The target was a DUF3305 domain-containing protein.

Target sequence: MPTEFPSAQALSATHPASPPDRAERRTVGVVVERRRVDNPWIEARWQPVLLVPPEPDRPDWSVVAEGPDWSRHYAGTAEIALFPTEAENYKHNLDGGKPCAYVILRPGGPAPGMRLLAVTVDPGEIDTHAEAGDDVIEPLALPIPLVLWMDGFVARHHVERPFHKRKRDRADTEALARHRGTERPRHG

Starting binder sequence: MELTEEEFKKEMEKILKKEPKNIRKALEEVAKKRYGKPATEQSDEQLMEAWRLLLEVEKKVKKNQ

Here is the predicted structure of the unmutated complex.
Amino acid sequence: MPTEFPSAQALSATHPASPPDRAERRTVGVVVERRRVDNPWIEARWQPVLLVPPEPDRPDWSVVAEGPDWSRHYAGTAEIALFPTEAENYKHNLDGGKPCAYVILRPGGPAPGMRLLAVTVDPGEIDTHAEAGDDVIEPLALPIPLVLWMDGFVARHHVERPFHKRKRDRADTEALARHRGTERPRHG
Amino acid sequence: MELTEEEFKKEMEKILKKEPKNIRKALEEVAKKRYGKPATEQSDEQLMEAWRLLLEVEKKVKKNQ
């Protein structure tokens, strides 16, 4: 079955031929929190909070928990894809101390006015979304079962055939995290 | 030998409450006891079961704190 990617064209153009597809894919569910804010231009802020196993029978964006000023919604599913050519990036994510996945939301569309665009474990795939300006990009701790899956994938595919790639992109993950570190909500 | 679902949840609960230094390794060992094979040999269905059960246990532990 073909995957339904928005035509993000996030896949690398470094493979001009169409080699056998050894990519591995896992579908994940995403929980997103809507929290009311005191702002005349924005009624609420949306933030991914958790990756969960998919629930095929649960309607997208249905409420799974709520409190006085917030609600949590099952936003639907996304597919995490691992490609053998990018195994070094996954290895660096795993070795960086706190493996994470990046959840990307885009405002707009039908109710609730928010769309789940993608979930990726490759920090290089988020640069185009950061340039879009309106996308919400949130790193989440990668659930341990998915960490084990990525460990196995890297072990199967992180094999050299003339390589000495420079590790130039790992620092950008830390820079992205620093960028959001001072935006914690005020208490009360 | 292989843990029942209830035993698996109890072992995960103990690990989450103890907060060992390497929680990833501890959970991997319990899953190995649950499914009778190392993580690299576990099926997608076993992974999804383990993930769902871990979330149930995490919610229970968090609620009791």

All structures and binding outcomes described here were computed, not measured.

The first variant carried L54K, at a leucine in the binder's third helix that had no consistent contact with the target. With this substitution, affinity was predicted to decrease, and the starting design remained the running best. The variant could not be placed reliably on the target. A charge may have been unwelcome near the nonpolar target residues Ile144 and Pro145.

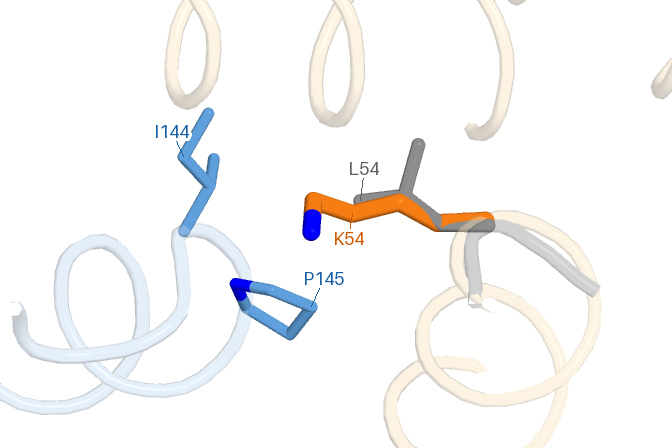
L54K is overlaid on the earlier design's pose near target Ile144 and Pro145, with the old side chain gray, the new one orange and target residues blue. Here and below, any dashes link polar atoms that lie close in one sampled model; the discussion ignores those that don't recur across predictions.

L47I changed a third-helix leucine that rested against target Pro145. Modelled binding was essentially unaltered, and the substitution was not kept. Isoleucine preserved the contact, while binder Leu27 reached target Ile144 and binder Leu54 reached Pro145. Either aliphatic shape apparently suited the proline ring.

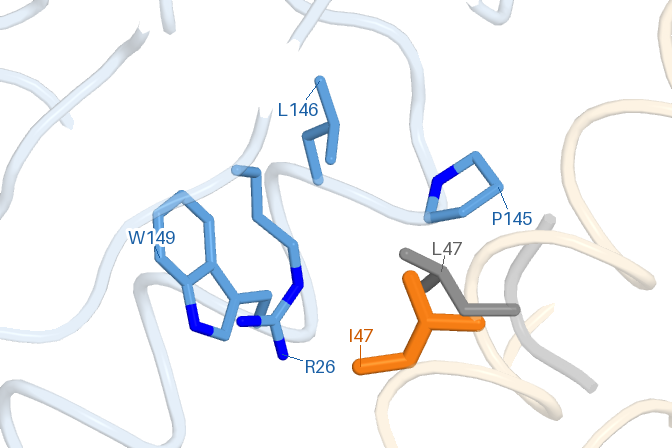
L47I is shown with target Arg26, Pro145, Leu146 and Trp149.

In the second helix, R24F replaced an arginine lying against target Ile144. The predicted consequence for complex formation was a loss, so arginine stayed. No dependable bound arrangement emerged, but a rigid aromatic ring may have been hard to accommodate here.

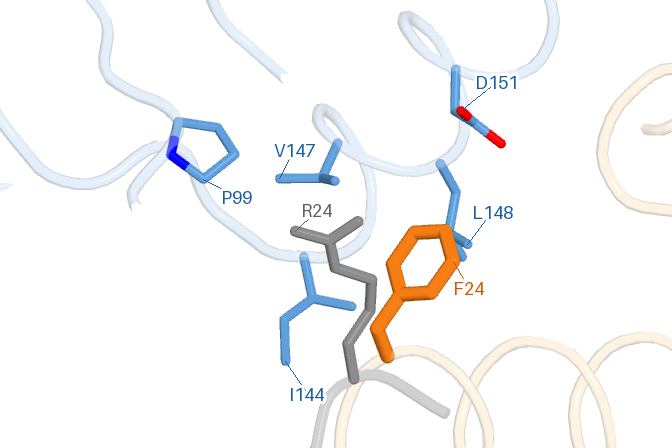
R24F is shown with target Pro99, Ile144, Val147, Leu148 and Asp151.

L47E put an acid in place of the leucine touching target Pro145. Affinity was predicted to fall, and the variant was set aside. Its position on the target was uncertain. The likely cost was stripping water from a carboxylate to hold it against a nonpolar ring.

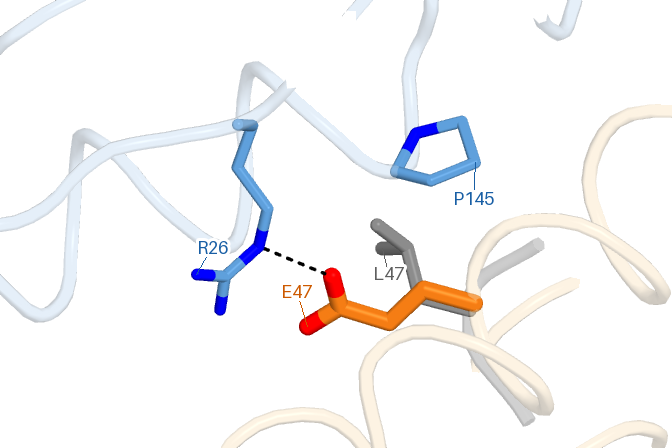
L47E is shown with target Arg26 and Pro145.

T40A shortened a threonine that made no persistent target contact, in the loop between the second and third helices. The model indicated improved binding, and this variant became the running best. Ala40 only grazed target Gly152 and Arg156, while binder Leu27 gained contact with target Ile144. The smaller residue may have let the binder settle more closely, although such light contacts did not establish a cause.

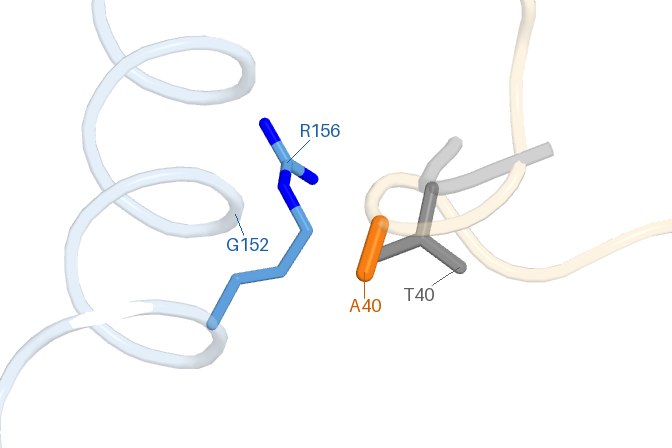
T40A is shown with target Gly152 and Arg156.

E28Y exchanged a second-helix glutamate, which lay against target Leu148, for tyrosine. The computed effect on complex formation was a large loss, and glutamate was retained. The model found no convincing placement for the variant. Glutamate's methylene groups can meet a leucine while its charge stays in water, an arrangement that a bulky ring may have spoiled.

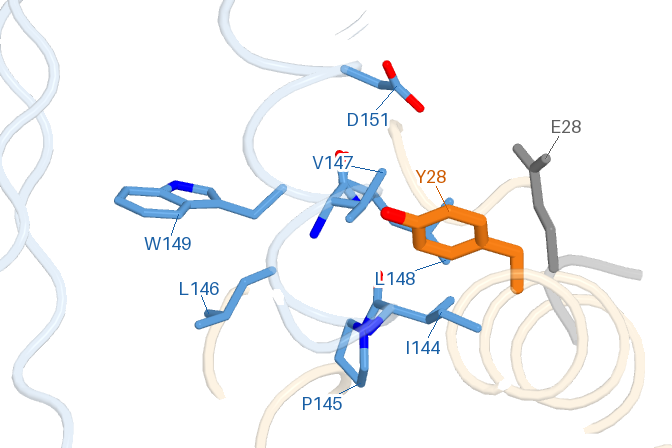
E28Y is overlaid on the earlier design's pose beside target Ile144 through Trp149 and Asp151.

W51F reduced the third-helix tryptophan that nestled among target Val28, Leu51, Val52, Pro53, Pro143, Pro145 and Leu146. Affinity was predicted to drop sharply, and the running best stood. The new contacts could not be assigned with confidence. Phenylalanine, though also aromatic, was probably too small to cover this broad hydrophobic site as the double ring had.

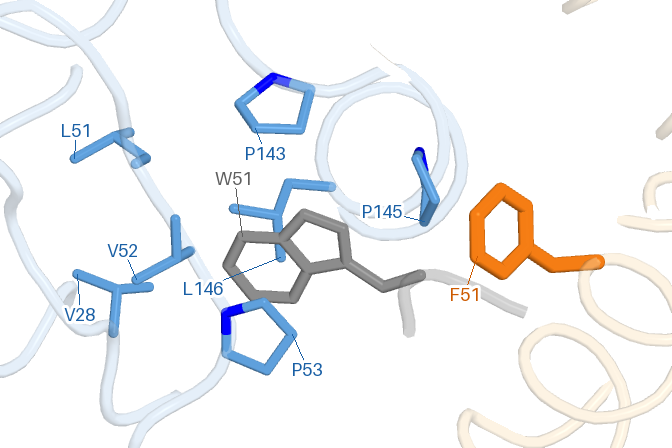
W51F is overlaid on the earlier design's pose among target Val28, Leu51, Val52, Pro53, Pro143, Pro145 and Leu146.

L54F enlarged binder Leu54, which in the running best now touched target Pro145. Modelled binding was impaired, and leucine stayed. The bound geometry was unresolved. Since lysine had also been disfavored, the position seemed to need moderate size as well as nonpolar character.

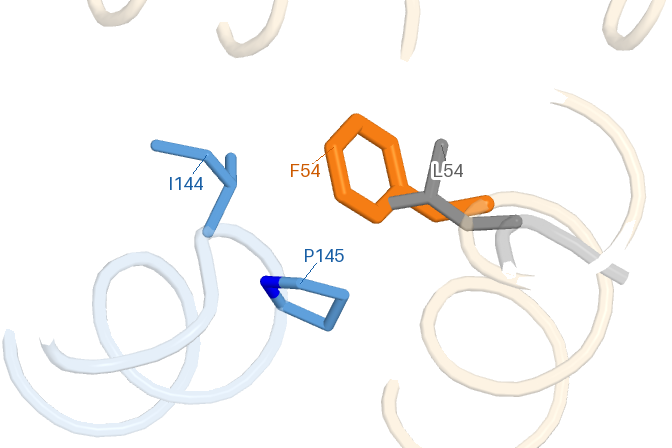
L54F is shown with target Ile144 and Pro145.

E28K reversed the charge of the glutamate beside target Leu148. The predicted result for complex formation was a loss, and the substitution was dropped. No reliable contacts were available to explain it. Both lysine and tyrosine removed a negative charge, so the acid itself may have mattered, although no charged partner had been identified.

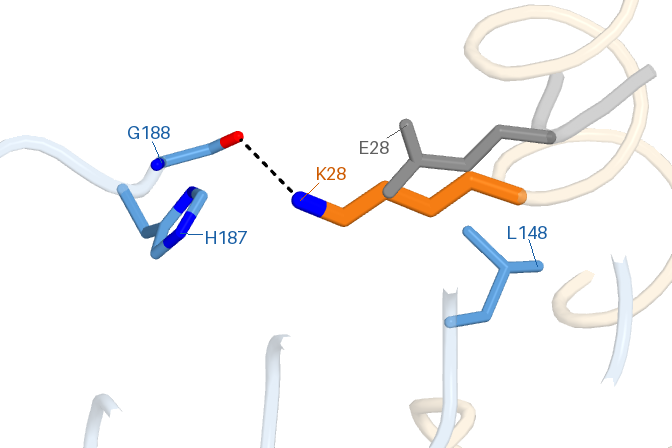
E28K is shown with target Leu148, His187 and Gly188.

D44I replaced a third-helix aspartate that lay against target Arg26 and formed a salt bridge with it. With isoleucine there, affinity was expected to decrease greatly, so aspartate was kept. The variant had no well-defined binding mode. The probable cause was the loss of the charge pair, which a hydrocarbon side chain cannot supply.

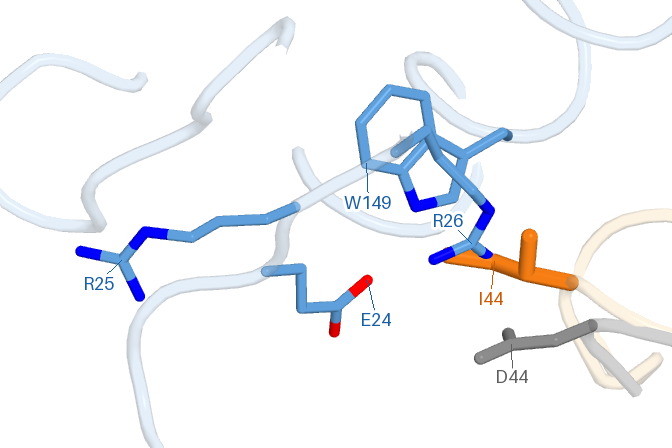
D44I is overlaid on the earlier design's pose near target Glu24, Arg25, Arg26 and Trp149.

R24E reversed the charge of binder Arg24, which in the running best touched target Val147 and Leu148 and formed a salt bridge with target Asp151. The model returned about the same binding, and the running best was unchanged. Binder Glu24 lay against target Ile144 and Leu148. Binder Ile23 also reached Ile144, and binder Leu27 reached target Pro145 and Leu148, while binder Ala39 lost Leu148. Either the salt bridge contributed little or the rearranged packing made up for it.

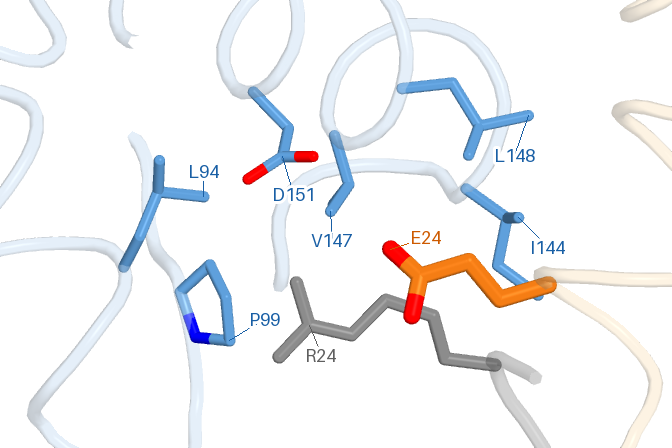
R24E is shown with target Leu94, Pro99, Ile144, Val147, Leu148 and Asp151.

L27F introduced a ring at a second-helix leucine that contacted target Ile144. The predicted consequence for complex formation was a gain, and L27F joined T40A in the running best. Phe27 spanned target Ile144, Pro145 and Leu148. Binder Ile23 and Arg24 also met Ile144, although Arg24 gave up its salt bridge to target Asp151. Fuller coverage of the target helix's nonpolar face was the likely benefit.

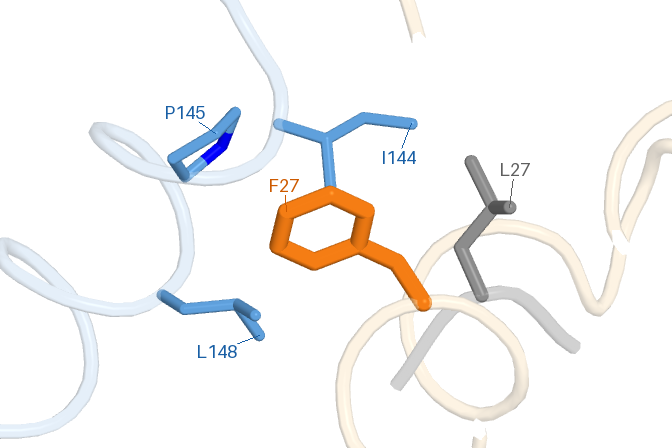
L27F is shown with target Ile144, Pro145 and Leu148.

R24G removed the side chain of binder Arg24, by then resting on target Pro99, Ile144 and Val147. Affinity was predicted to hold roughly steady, and the variant was not adopted. Glycine only brushed Ile144, suggesting that the arginine's packing had added little.

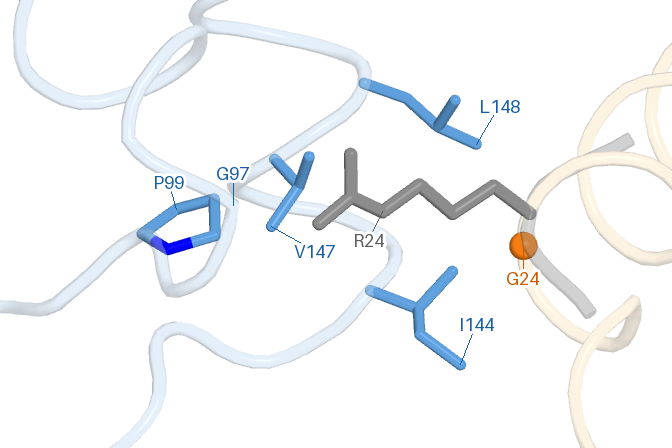
R24G is shown with target Gly97, Pro99, Ile144, Val147 and Leu148.

R52M replaced a third-helix arginine that leaned on target Pro53. Computed binding was much the same, and arginine stayed. Methionine maintained the contact, which apparently depended more on a long, flexible side chain than on positive charge.

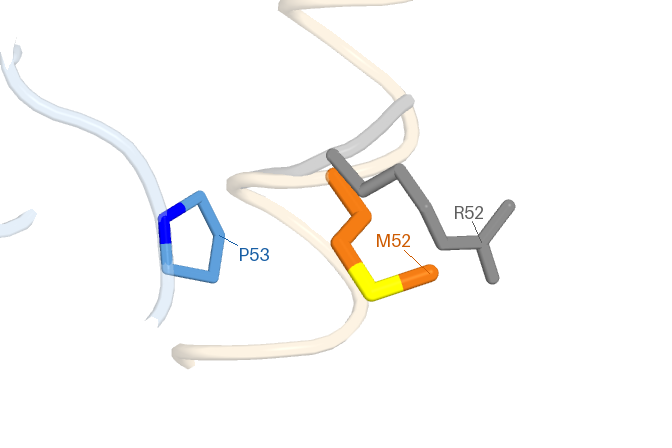
R52M is shown with target Pro53.

A50F placed phenylalanine at a third-helix alanine that had no regular contact with the target. The modelled effect on complex formation was a large gain, making this variant the running best. Phe50 settled against target Pro145 and Leu148. Binder Arg24 gained a hydrogen bond to the backbone of target Leu94, contact with Leu148 and a salt bridge to target Asp151. Meanwhile, binder Ile23 and Arg24 left target Ile144, and binder Phe27 left Pro145. The new ring probably buried nonpolar surface that alanine could not reach.

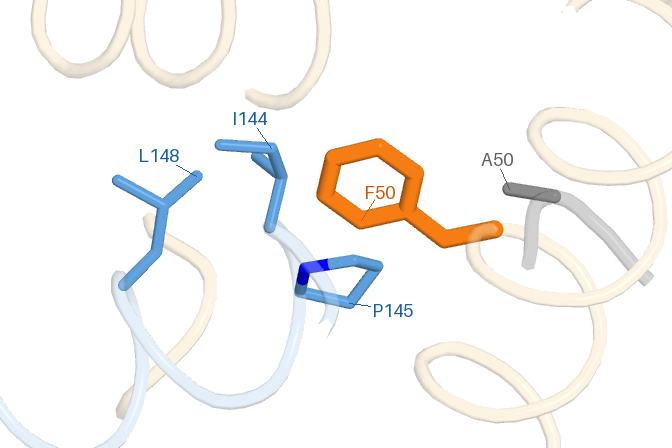
A50F is shown with target Ile144, Pro145 and Leu148.

R24D substituted a short acid for the arginine that now bonded to target Leu94 and Asp151 and touched target Val147 and Leu148. Affinity was expected to stay about where it was, and the substitution was not carried forward. Asp24 merely skimmed target Ile144, Val147 and Leu148. The arginine's polar bonds seemed to bring little net benefit, perhaps because water could satisfy the same groups.

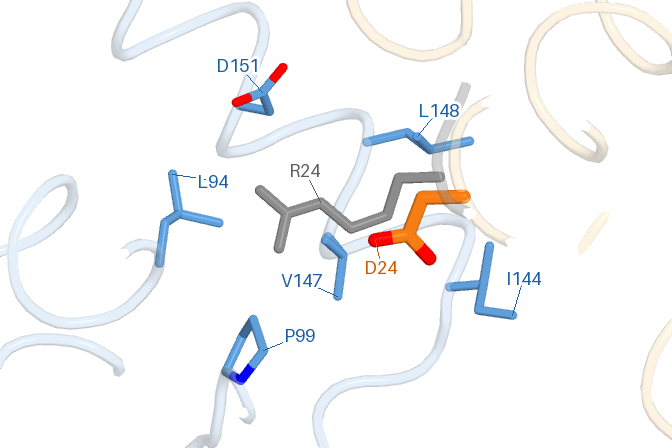
R24D is shown with target Leu94, Pro99, Ile144, Val147, Leu148 and Asp151.

The best design overall combined T40A, L27F and A50F. It had a confidently modelled interface and was predicted to bind far better than the starting design.

Final binder sequence: MELTEEEFKKEMEKILKKEPKNIRKAFEEVAKKRYGKPAAEQSDEQLMEFWRLLLEVEKKVKKNQ

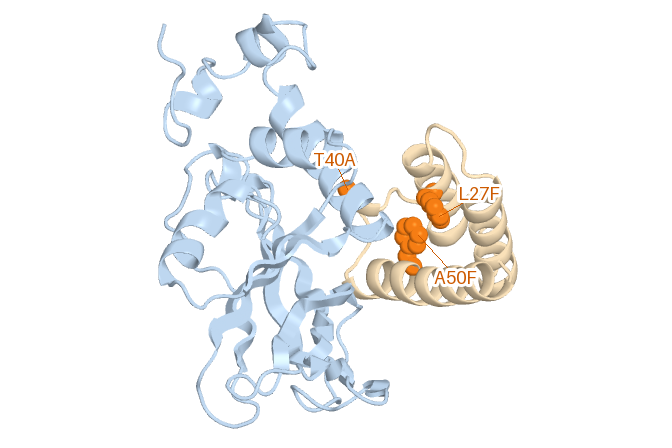
The final complex is shown with the target pale blue, the binder pale orange and the side chains changed by L27F, T40A and A50F as orange spheres.

Against this target, the predictions favored a closely fitted hydrophobic interface supported by a charge pair. Binder Trp51 filled the broad site around target Val28, Pro53 and Pro145, and binder Asp44 paired with target Arg26. Phenylalanines at binder positions 27 and 50 covered the target's helical face of Ile144, Pro145 and Leu148. Around them, the binder fared best with medium aliphatic side chains at 47 and 54, glutamate at 28 and a small alanine at 40.

Binder position 52 tolerated methionine, and position 24 tolerated either acid or glycine, despite the arginine's apparent involvement. The predictions disfavored glutamate at 47, lysine at 28 or 54, and the aromatic rings tried at 24, 28 and 54. The largest predicted losses came from placing tyrosine at 28, shrinking Trp51 and replacing the acid at 44 with isoleucine.